Design review of a nanobody against a general stress protein

The starting design was a nanobody of 115 residues, modelled with its CDR2, its CDR3 and part of its framework against the FMN-binding split barrel domain-containing general stress protein from Bacteroidota. All structures here were computed, and each gain, loss or tie in binding was a calculated verdict, not a measurement.

Target sequence: MSIENLTHTKAIEKLKELSESARICMFCTNLTELPMNSRPMSLQECDNQGNLWFISSAESNKNFEIKEENKVQLFFMNNSNSEYLSIYGKAFIYKDKNTIEEQWSSLANAWFEEGKDDPKVTVIRVTPEETYYWDTKAGKFITMMSFVGAALTGSTTDNSDGVEGNLNIR

Starting nanobody: QVQLQESGGGLVQPGGSLRLSCAASGSLLSDFANGWYRQPPGKQREWVATIHKSGKTNYADSVKGRFAISRDNAKNTVYLQMNDLKPEDTAVYYCNAADMIFVSWGQGTQVTVSS

A model of the two together, with the target as the first chain:
């Protein structure tokens, strides 16, 4: 097994562990503006590709802000476990029925009066580009995890469209 | 933070009725959407019914017409009236209070529908 696959797989596993353990993040938009906009959001899932999925209202200010500038910053904090996760990435909004059904959870019935068929339902996918995490459960700080780093060797094949391992995702 | 306690579960024959109660403290239920969920033996927890802040109700297809959710704001309590019970309704029933960020769950009450 290559070093790239082992490091990349472990990076995604850690991302999934920390984000799903915390569940709630501060979701920041308009990163080029001060002050940037932020609000808490509940993670639906971190998938096996490292994407983070959220349910959001089409009428929310964050959806409009993402359409204008899709660079986002997420902060997950789990104070009980002394676990912290910082994610810089890009957000993508989906309105199609198939994506909504894939990401729908039974808890989302509390958020939309028409359920998953509510026309206000959208799904946000965040694709991480740079992450940092702190896990002091074992008494150590574990710093910075980069999905575009040399240890992942995605640089051999992936670029902007997945060719240079997300070299232009930064 | 809202604390939730379910009651009203028990053993009932098919075709019978039960009313579940979910009493809340610490916060008003009317500030949240309130839901009933159930976990059948060996299965994952599944949604049953929701009453929204507005009072609008929604039901899973499997219980529509047989179950009714309601809320008494003066008693800070949400109810699930379950009629025409079937063996498939056997589960631990949980109530919750939720918004888009947070959810609080009760500890559950057992409902068993058996001859």
């Amino acid at each position: 097994m290559s070093i790239e696959n082992l490091t990349h797989t472990k990076a995604i596993e850690k991302l999934k562990e920390l984000s799903e353990s915390a569940r709630i993040c501060m979701f920041c938009t308009n990163l080029t503006e001060l002050p940037m906009n932020s609000r808490p959001m509940s993670l639906q899932e971190c998938d096996n590709q490292g994407n983070l999925w959220f349910i959001s209202s089409a009428e929310s200010n964050k959806n409009f802000e993402i359409k204008e500038e899709n660079k986002v910053q997420l902060f997950f904090m789990n104070n009980s476990n002394s676990e912290y996760l910082s994610i810089y990435g890009k957000a993508f909004i989906y309105k199609d029925k198939n994506t909504i059904e894939e990401q729908w959870s039974s808890l989302a019935n509390a958020w939309f009066e028409e359920g998953k068929d509510d026309p206000k339902v959208t799904v946000i996918r965040v694709t991480p580009e740079e992450t940092y995490y702190w896990d002091t459960k074992a008494g150590k700080f574990i710093t910075m995890m980069s999905f575009v780093g040399a240890a992942l060797t995605g640089s051999t094949t992936d670029n902007s469209d997945g060719v240079e391992g997300n070299l232009n995702i930064r | 933070q809202v604390q939730l306690q379910e009651s009203g579960g028990g053993l009932v024959q098919p075709g019978g009725s039960l009313r579940l109660s979910c009493a809340a403290s610490g916060s008003l239920l009317s500030d949240f959407a309130n839901g009933w969920y159930r976990q059948p033996p060996g299965k994952q927890r599944e949604w049953v019914a929701t009453i929204h802040k507005s009072g609008k109700t929604n039901y899973a297809d499997s219980v529509k017409g047989r179950f009714a959710i309601s809320r008494d704001n003066a008693k800070n309590t949400v109810y699930l009236q379950m009629n025409d019970l079937k063996p498939e309704d056997t589960a631990v029933y949980y109530c919750n209070a939720a918004d888009m960020i947070f959810v609080s769950w009760g500890q559950g009450t057992q409902v068993t529908v058996s001859s």

Residues are numbered sequentially along each chain, not by an antibody scheme. The nanobody sat mainly on a target helix bearing S106, L107, N109, A110 and W111, and on the following loop, F112 to G115. Its framework residues Y37, W47 and W105 lay along the helix, and A33 of CDR1 touched target A110. In CDR2, H52, S54, K56 and N58 gathered around target E113, with K56 also forming a salt bridge to target E114. In CDR3, D99 and M100 met target W111, V103 met target L107, and I101 and F102 reached strand residue I24 of the target. Each variant was built on the best design so far, called the template, and compared with it.

K56R/F102D ranked far lower than the starting design. No reliable pose emerged, so the new contacts could not be read. Binder K56 had engaged target E113 and E114, while F102 had rested on target I24. Arginine kept the positive charge, but aspartate put a negative one beside a hydrophobic side chain. That could have been costly, although the pair did not separate the two effects.

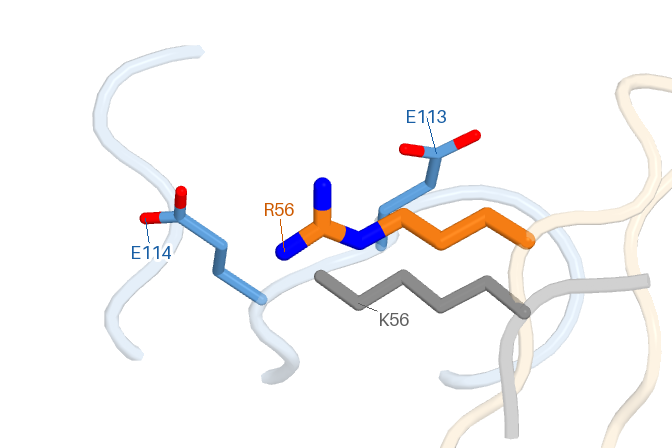
K56R is shown with target E113 and E114, with the old side chain in gray, the new one in orange and target residues in blue. Dashes in these pictures mark polar contacts in a single prediction; the text follows the consensus of the predictions, so the two can differ.

S54P/N58T made the modelled interaction much weaker, and the nanobody could not be placed with confidence. Both original residues had hydrogen bonded to target E113, N58 through that residue's backbone. Proline restricts a loop's shape and threonine has less reach than asparagine, so either might have disturbed CDR2.

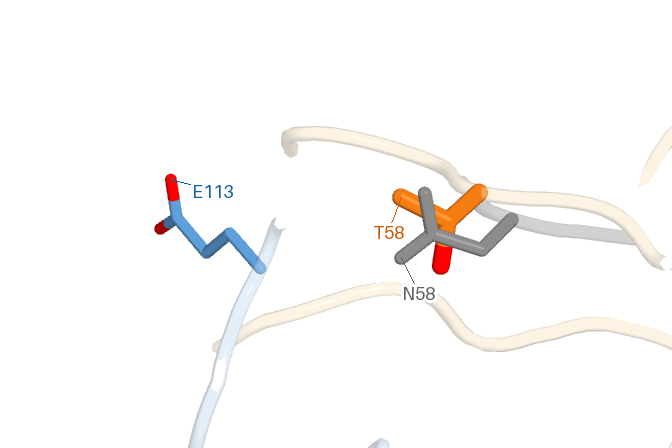
N58T is shown with target E113.

With M100P, predicted binding was weaker. Proline still lay against target W111, as methionine had, but the neighboring binder D99 lost its backbone hydrogen bond to W111, and binder Y37 lost its packing on target S106. The proline ring probably constrained CDR3 in a way that suited this surface less well.

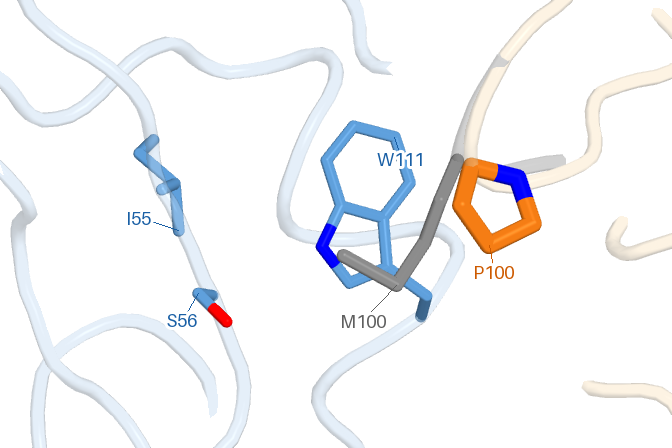
M100P is shown with target I55, S56 and W111.

I101L left the ranking essentially unchanged. Isoleucine had touched target I24 and P40, whereas leucine touched P40 and M41, trading one hydrophobic neighbor for another. Binder K56 also lost its hydrogen bond to the backbone of target E113, at no evident net cost. The starting design remained the template.

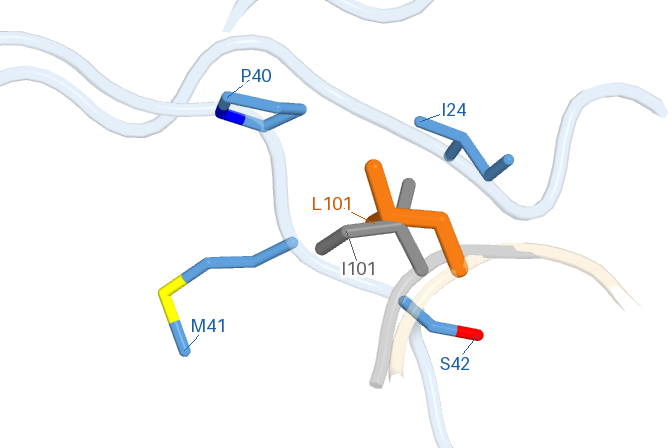
I101L is shown with target I24, P40, M41 and S42.

K56T/F102E was computed to be strongly unfavorable and gave no dependable pose. Threonine could not supply the salt bridge that binder K56 had made with target E114, and glutamate replaced the aromatic ring beside target I24. Both variants with an acid at binder position 102 had now fared badly, but both had also altered position 56.

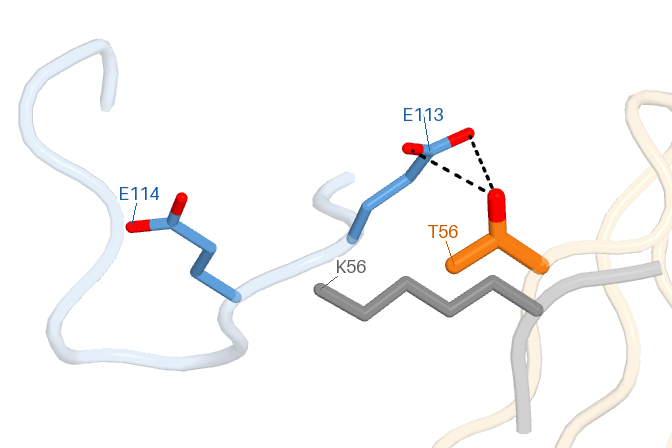
K56T is shown with target E113 and E114.

For S54G/I101M, predicted binding was far weaker, again without a trustworthy model of the complex. Glycine removed the hydroxyl that had bonded to target E113, and methionine put a longer, unbranched chain where isoleucine had met target I24 and P40. The original contacts did not explain so large a drop.

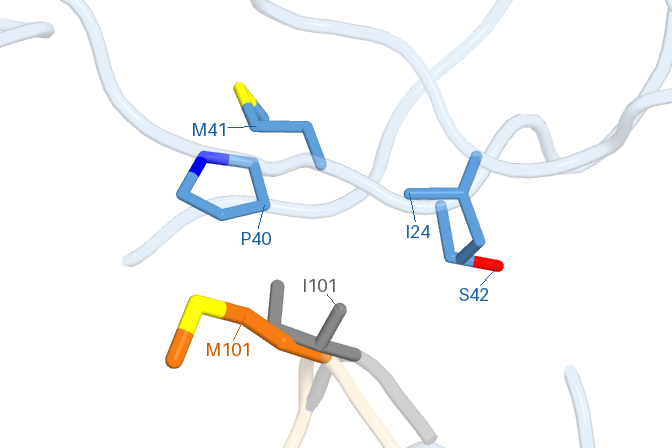
I101M is shown with target I24, P40, M41 and S42.

N58R ranked higher and became the template. Asparagine had made a hydrogen bond to the backbone of target E113. Arginine instead bonded to target N109 and lay against E114, touching both the helix and the loop, while binder K56 gave up its own bond to the E113 backbone. The longer side chain's reach seemed a likelier explanation than its charge, since no salt bridge to it appeared.

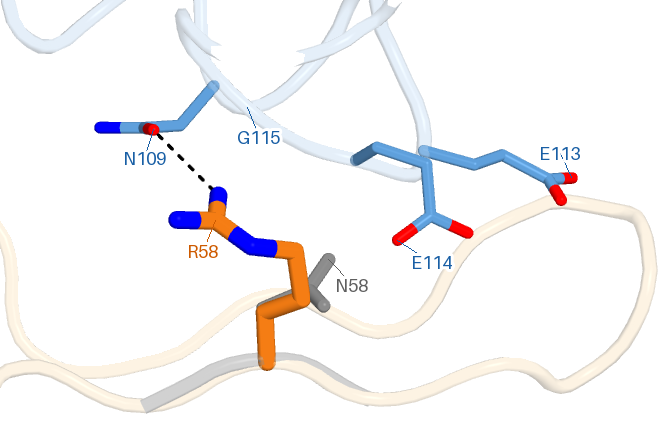
N58R is shown with target N109, E113, E114 and G115.

T50V/R58L made the modelled interaction stronger again, and both mutations were carried forward. Binder T50 had only grazed target N109 and A110. Valine, of similar size but with a methyl in place of the hydroxyl, packed against both. Leucine at binder position 58 gave up arginine's hydrogen bond and lay along target E113 and E114, whose carbon chains offer nonpolar surface despite their charged tips. In the framework, W47 gained contact with target S106, while Y37 lost its packing on S106 and L107. Better nonpolar fit was a plausible cause, though neither mutation could be credited alone.

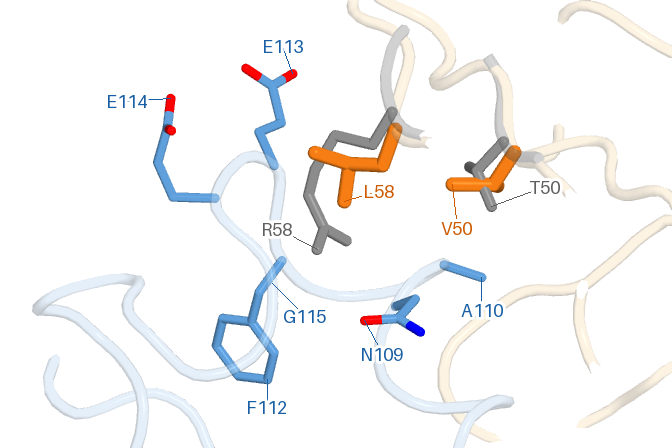
R58L and T50V are shown with target N109, A110, F112, E113, E114 and G115.

H52R/M100A was expected to hurt binding badly. Binder H52 had hydrogen bonded to the backbone of target N109 and A110 and packed against A110, F112 and E113. Arginine bonded to the backbone of N109, F112 and E113 but no longer packed on F112. Nearby, binder S54 lost its bond to target E113, and the salt bridge from binder K56 moved from E114 to E113. In CDR3, alanine scarcely reached target W111, which methionine had covered. The new polar contacts apparently did not make up for the lost packing and the rearranged CDR2 contacts.

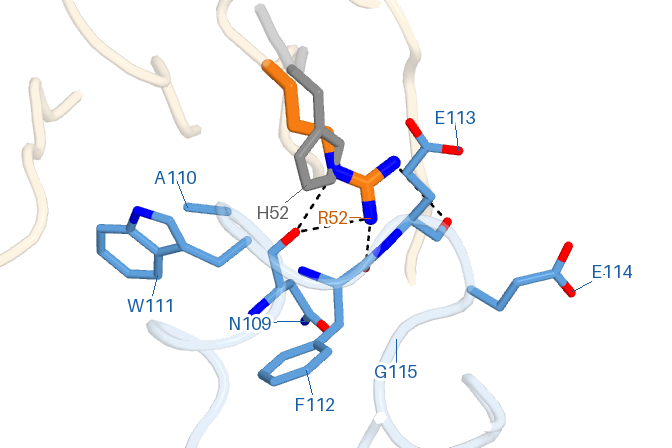
H52R is shown with target N109, A110, W111, F112, E113, E114 and G115.

L58Q/V103I also ranked far below the template. Glutamine exchanged leucine's packing on target E113 and E114 for a hydrogen bond to the E113 backbone, much like the bond asparagine had made. Binder K56 bonded to that backbone too but lost its salt bridge to E114. Isoleucine at position 103 pressed on target L107, which valine had by then only brushed, while binder I101 lost contact with target M41. The loss of contact with E114 may have mattered, but crowding from the larger isoleucine could not be excluded.

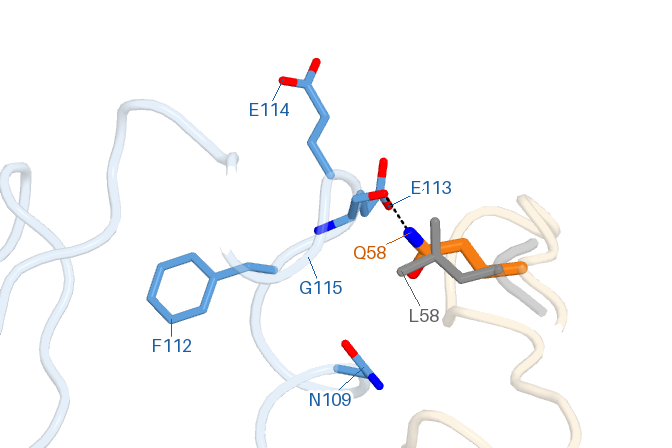
L58Q is shown with target N109, F112, E113, E114 and G115.

M100Q made no appreciable difference to predicted binding, and methionine was retained. Glutamine lay against target W111 just as methionine had. This suggested that a side chain of similar length could cover the tryptophan even with a polar tip.

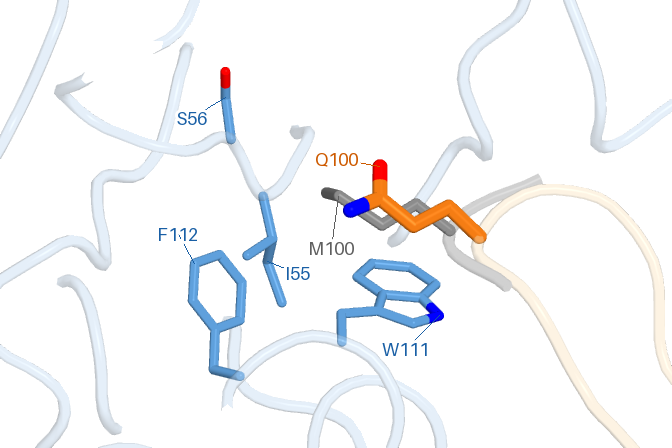
M100Q is shown with target I55, S56, W111 and F112.

A98V/M100Y was computed to be favorable, and the pair entered the template. Binder A98 had hardly touched target A110, whereas valine packed against both A110 and L107. Tyrosine kept the contact with target W111, added packing on P40 and hydrogen bonded to the P40 backbone. Its own backbone bonded to W111, replacing the bond from binder D99. Binder Y37 regained packing on target S106 and moved its hydrogen bond from that residue's backbone to its side chain, while binder I101 lost contact with target M41. The larger side chains seemed to fill available space between helix and strand, although their separate shares were unknown.

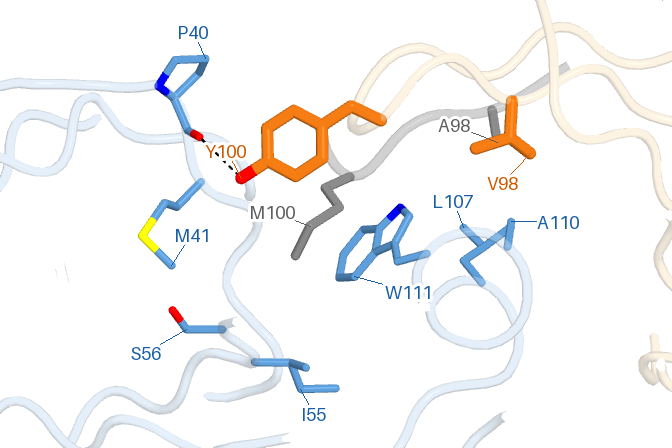
M100Y and A98V are shown with target P40, M41, I55, S56, L107, A110 and W111.

S54G ranked about level with the template and was not adopted. Serine's hydrogen bond to target E113 disappeared, and glycine made no lasting contact, so the bond appeared to contribute little. This cast suspicion on I101M in the earlier S54G/I101M pair, though the template had changed since then.

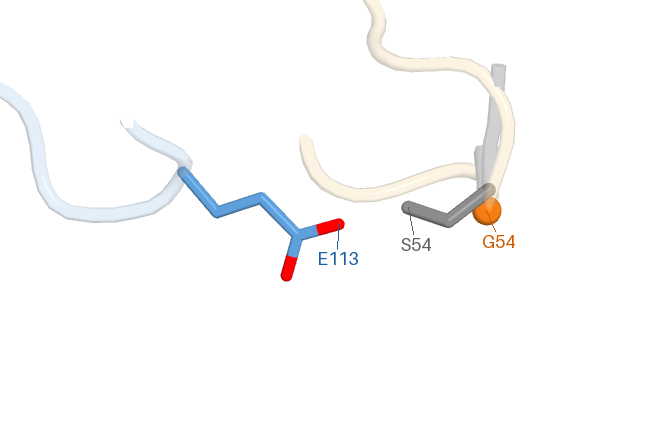
S54G is shown with target E113.

With K56R, the modelled interaction was about as strong as before, and lysine stayed. Arginine still lay against target E113 but did not reproduce the salt bridge to E114, so that bridge seemed dispensable here. The result pointed toward F102D as the problem in K56R/F102D, again allowing for the different template.

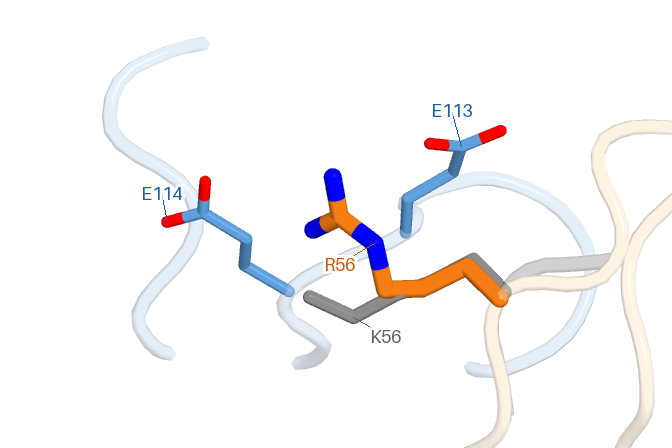
K56R is shown with target E113 and E114.

S54A/I101L was computed to be roughly neutral and left the template in place. Alanine lost serine's hydrogen bond and only skimmed target E113. Leucine kept isoleucine's contacts with target I24 and P40 and added M41 and W111, while binder H52 gained a bond to the backbone of target F112. The wider contact brought no net gain, consistent with the earlier neutral results at both positions.

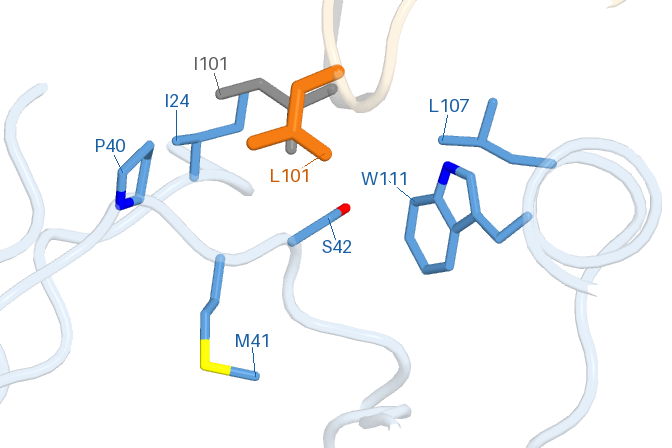
I101L is shown with target I24, P40, M41, S42, L107 and W111.

Predicted binding was much weaker with V50R/N96Y. Binder V50 had fitted against target N109 and A110. Arginine bonded to the backbone of N109, F112 and E113 but packed only on N109, and tyrosine reached target L107 from a position that had made no stable contact. The nanobody shifted: its Y37 lost packing on target S106, and its H52 lost both the bond to N109 and the packing on A110. One or both bulky residues had probably pushed it off its seat on the helix.

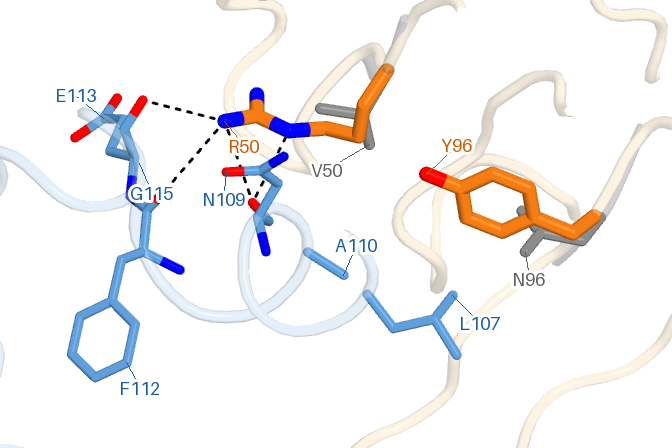
V50R and N96Y are shown with target L107, N109, A110, F112, E113 and G115.

V50R/K56N ranked far lower and yielded no credible pose. It replaced the compact valine facing target N109 and A110 and shortened the side chain that had reached target E113 and E114. Arginine at binder position 50 was common to both of these poor pairs, making it the likelier cause, but it was never tested alone.

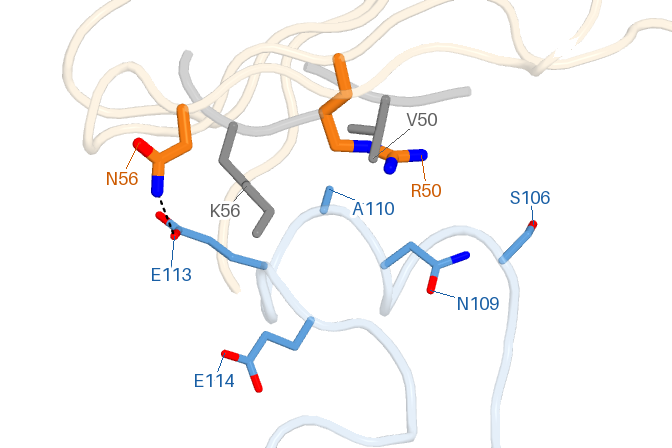
V50R and K56N are shown with target S106, N109, A110, E113 and E114.

The best design overall carried T50V/N58L/A98V/M100Y. It ranked far higher than the starting design, and its interface was predicted with confidence.

Final nanobody: QVQLQESGGGLVQPGGSLRLSCAASGSLLSDFANGWYRQPPGKQREWVAVIHKSGKTLYADSVKGRFAISRDNAKNTVYLQMNDLKPEDTAVYYCNAVDYIFVSWGQGTQVTVSS

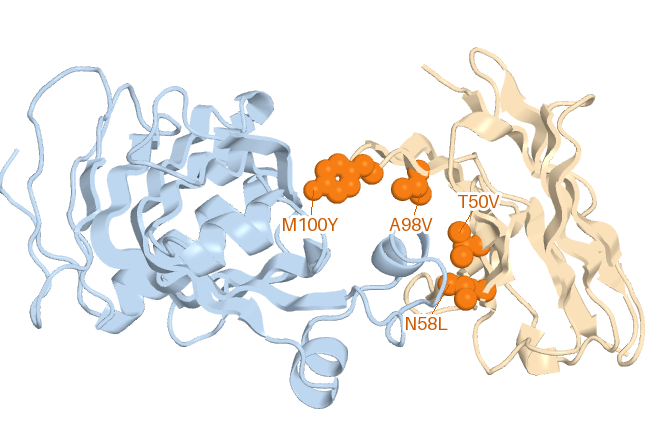
The whole final complex is shown with the target in pale blue, the nanobody in pale orange and the side chains that differ from the start as orange spheres.

The predictions favored close, largely nonpolar packing on the target's helix and the adjoining loop and strands. Around target L107, N109 and A110, they favored compact hydrophobic residues, valine at binder positions 50 and 98, alongside A33 and with framework Y37 and W47 against target S106. Binder H52 joined helix to loop through packing and a hydrogen bond to the target backbone. Position 58 did best with a side chain that lay against target E114, as leucine and arginine did. Position 100 suited a residue large enough to cover target W111, with tyrosine also reaching P40, and position 101 accepted isoleucine or leucine beside target I24 and P40. Binder position 54 tolerated glycine or alanine, and position 56 tolerated arginine.

The predictions argued against proline at binder position 100. Less certainly, because these came only in pairs, they disfavored arginine at 50 or 52, tyrosine at 96, proline at 54, short polar residues at 56, threonine or glutamine at 58, alanine at 100, methionine at 101, acids at 102 and isoleucine at 103. Extra hydrogen bonds to the target backbone did not rescue variants that lost packing, and the predictions favored preserving the snug fit around target A110, W111 and the acidic loop.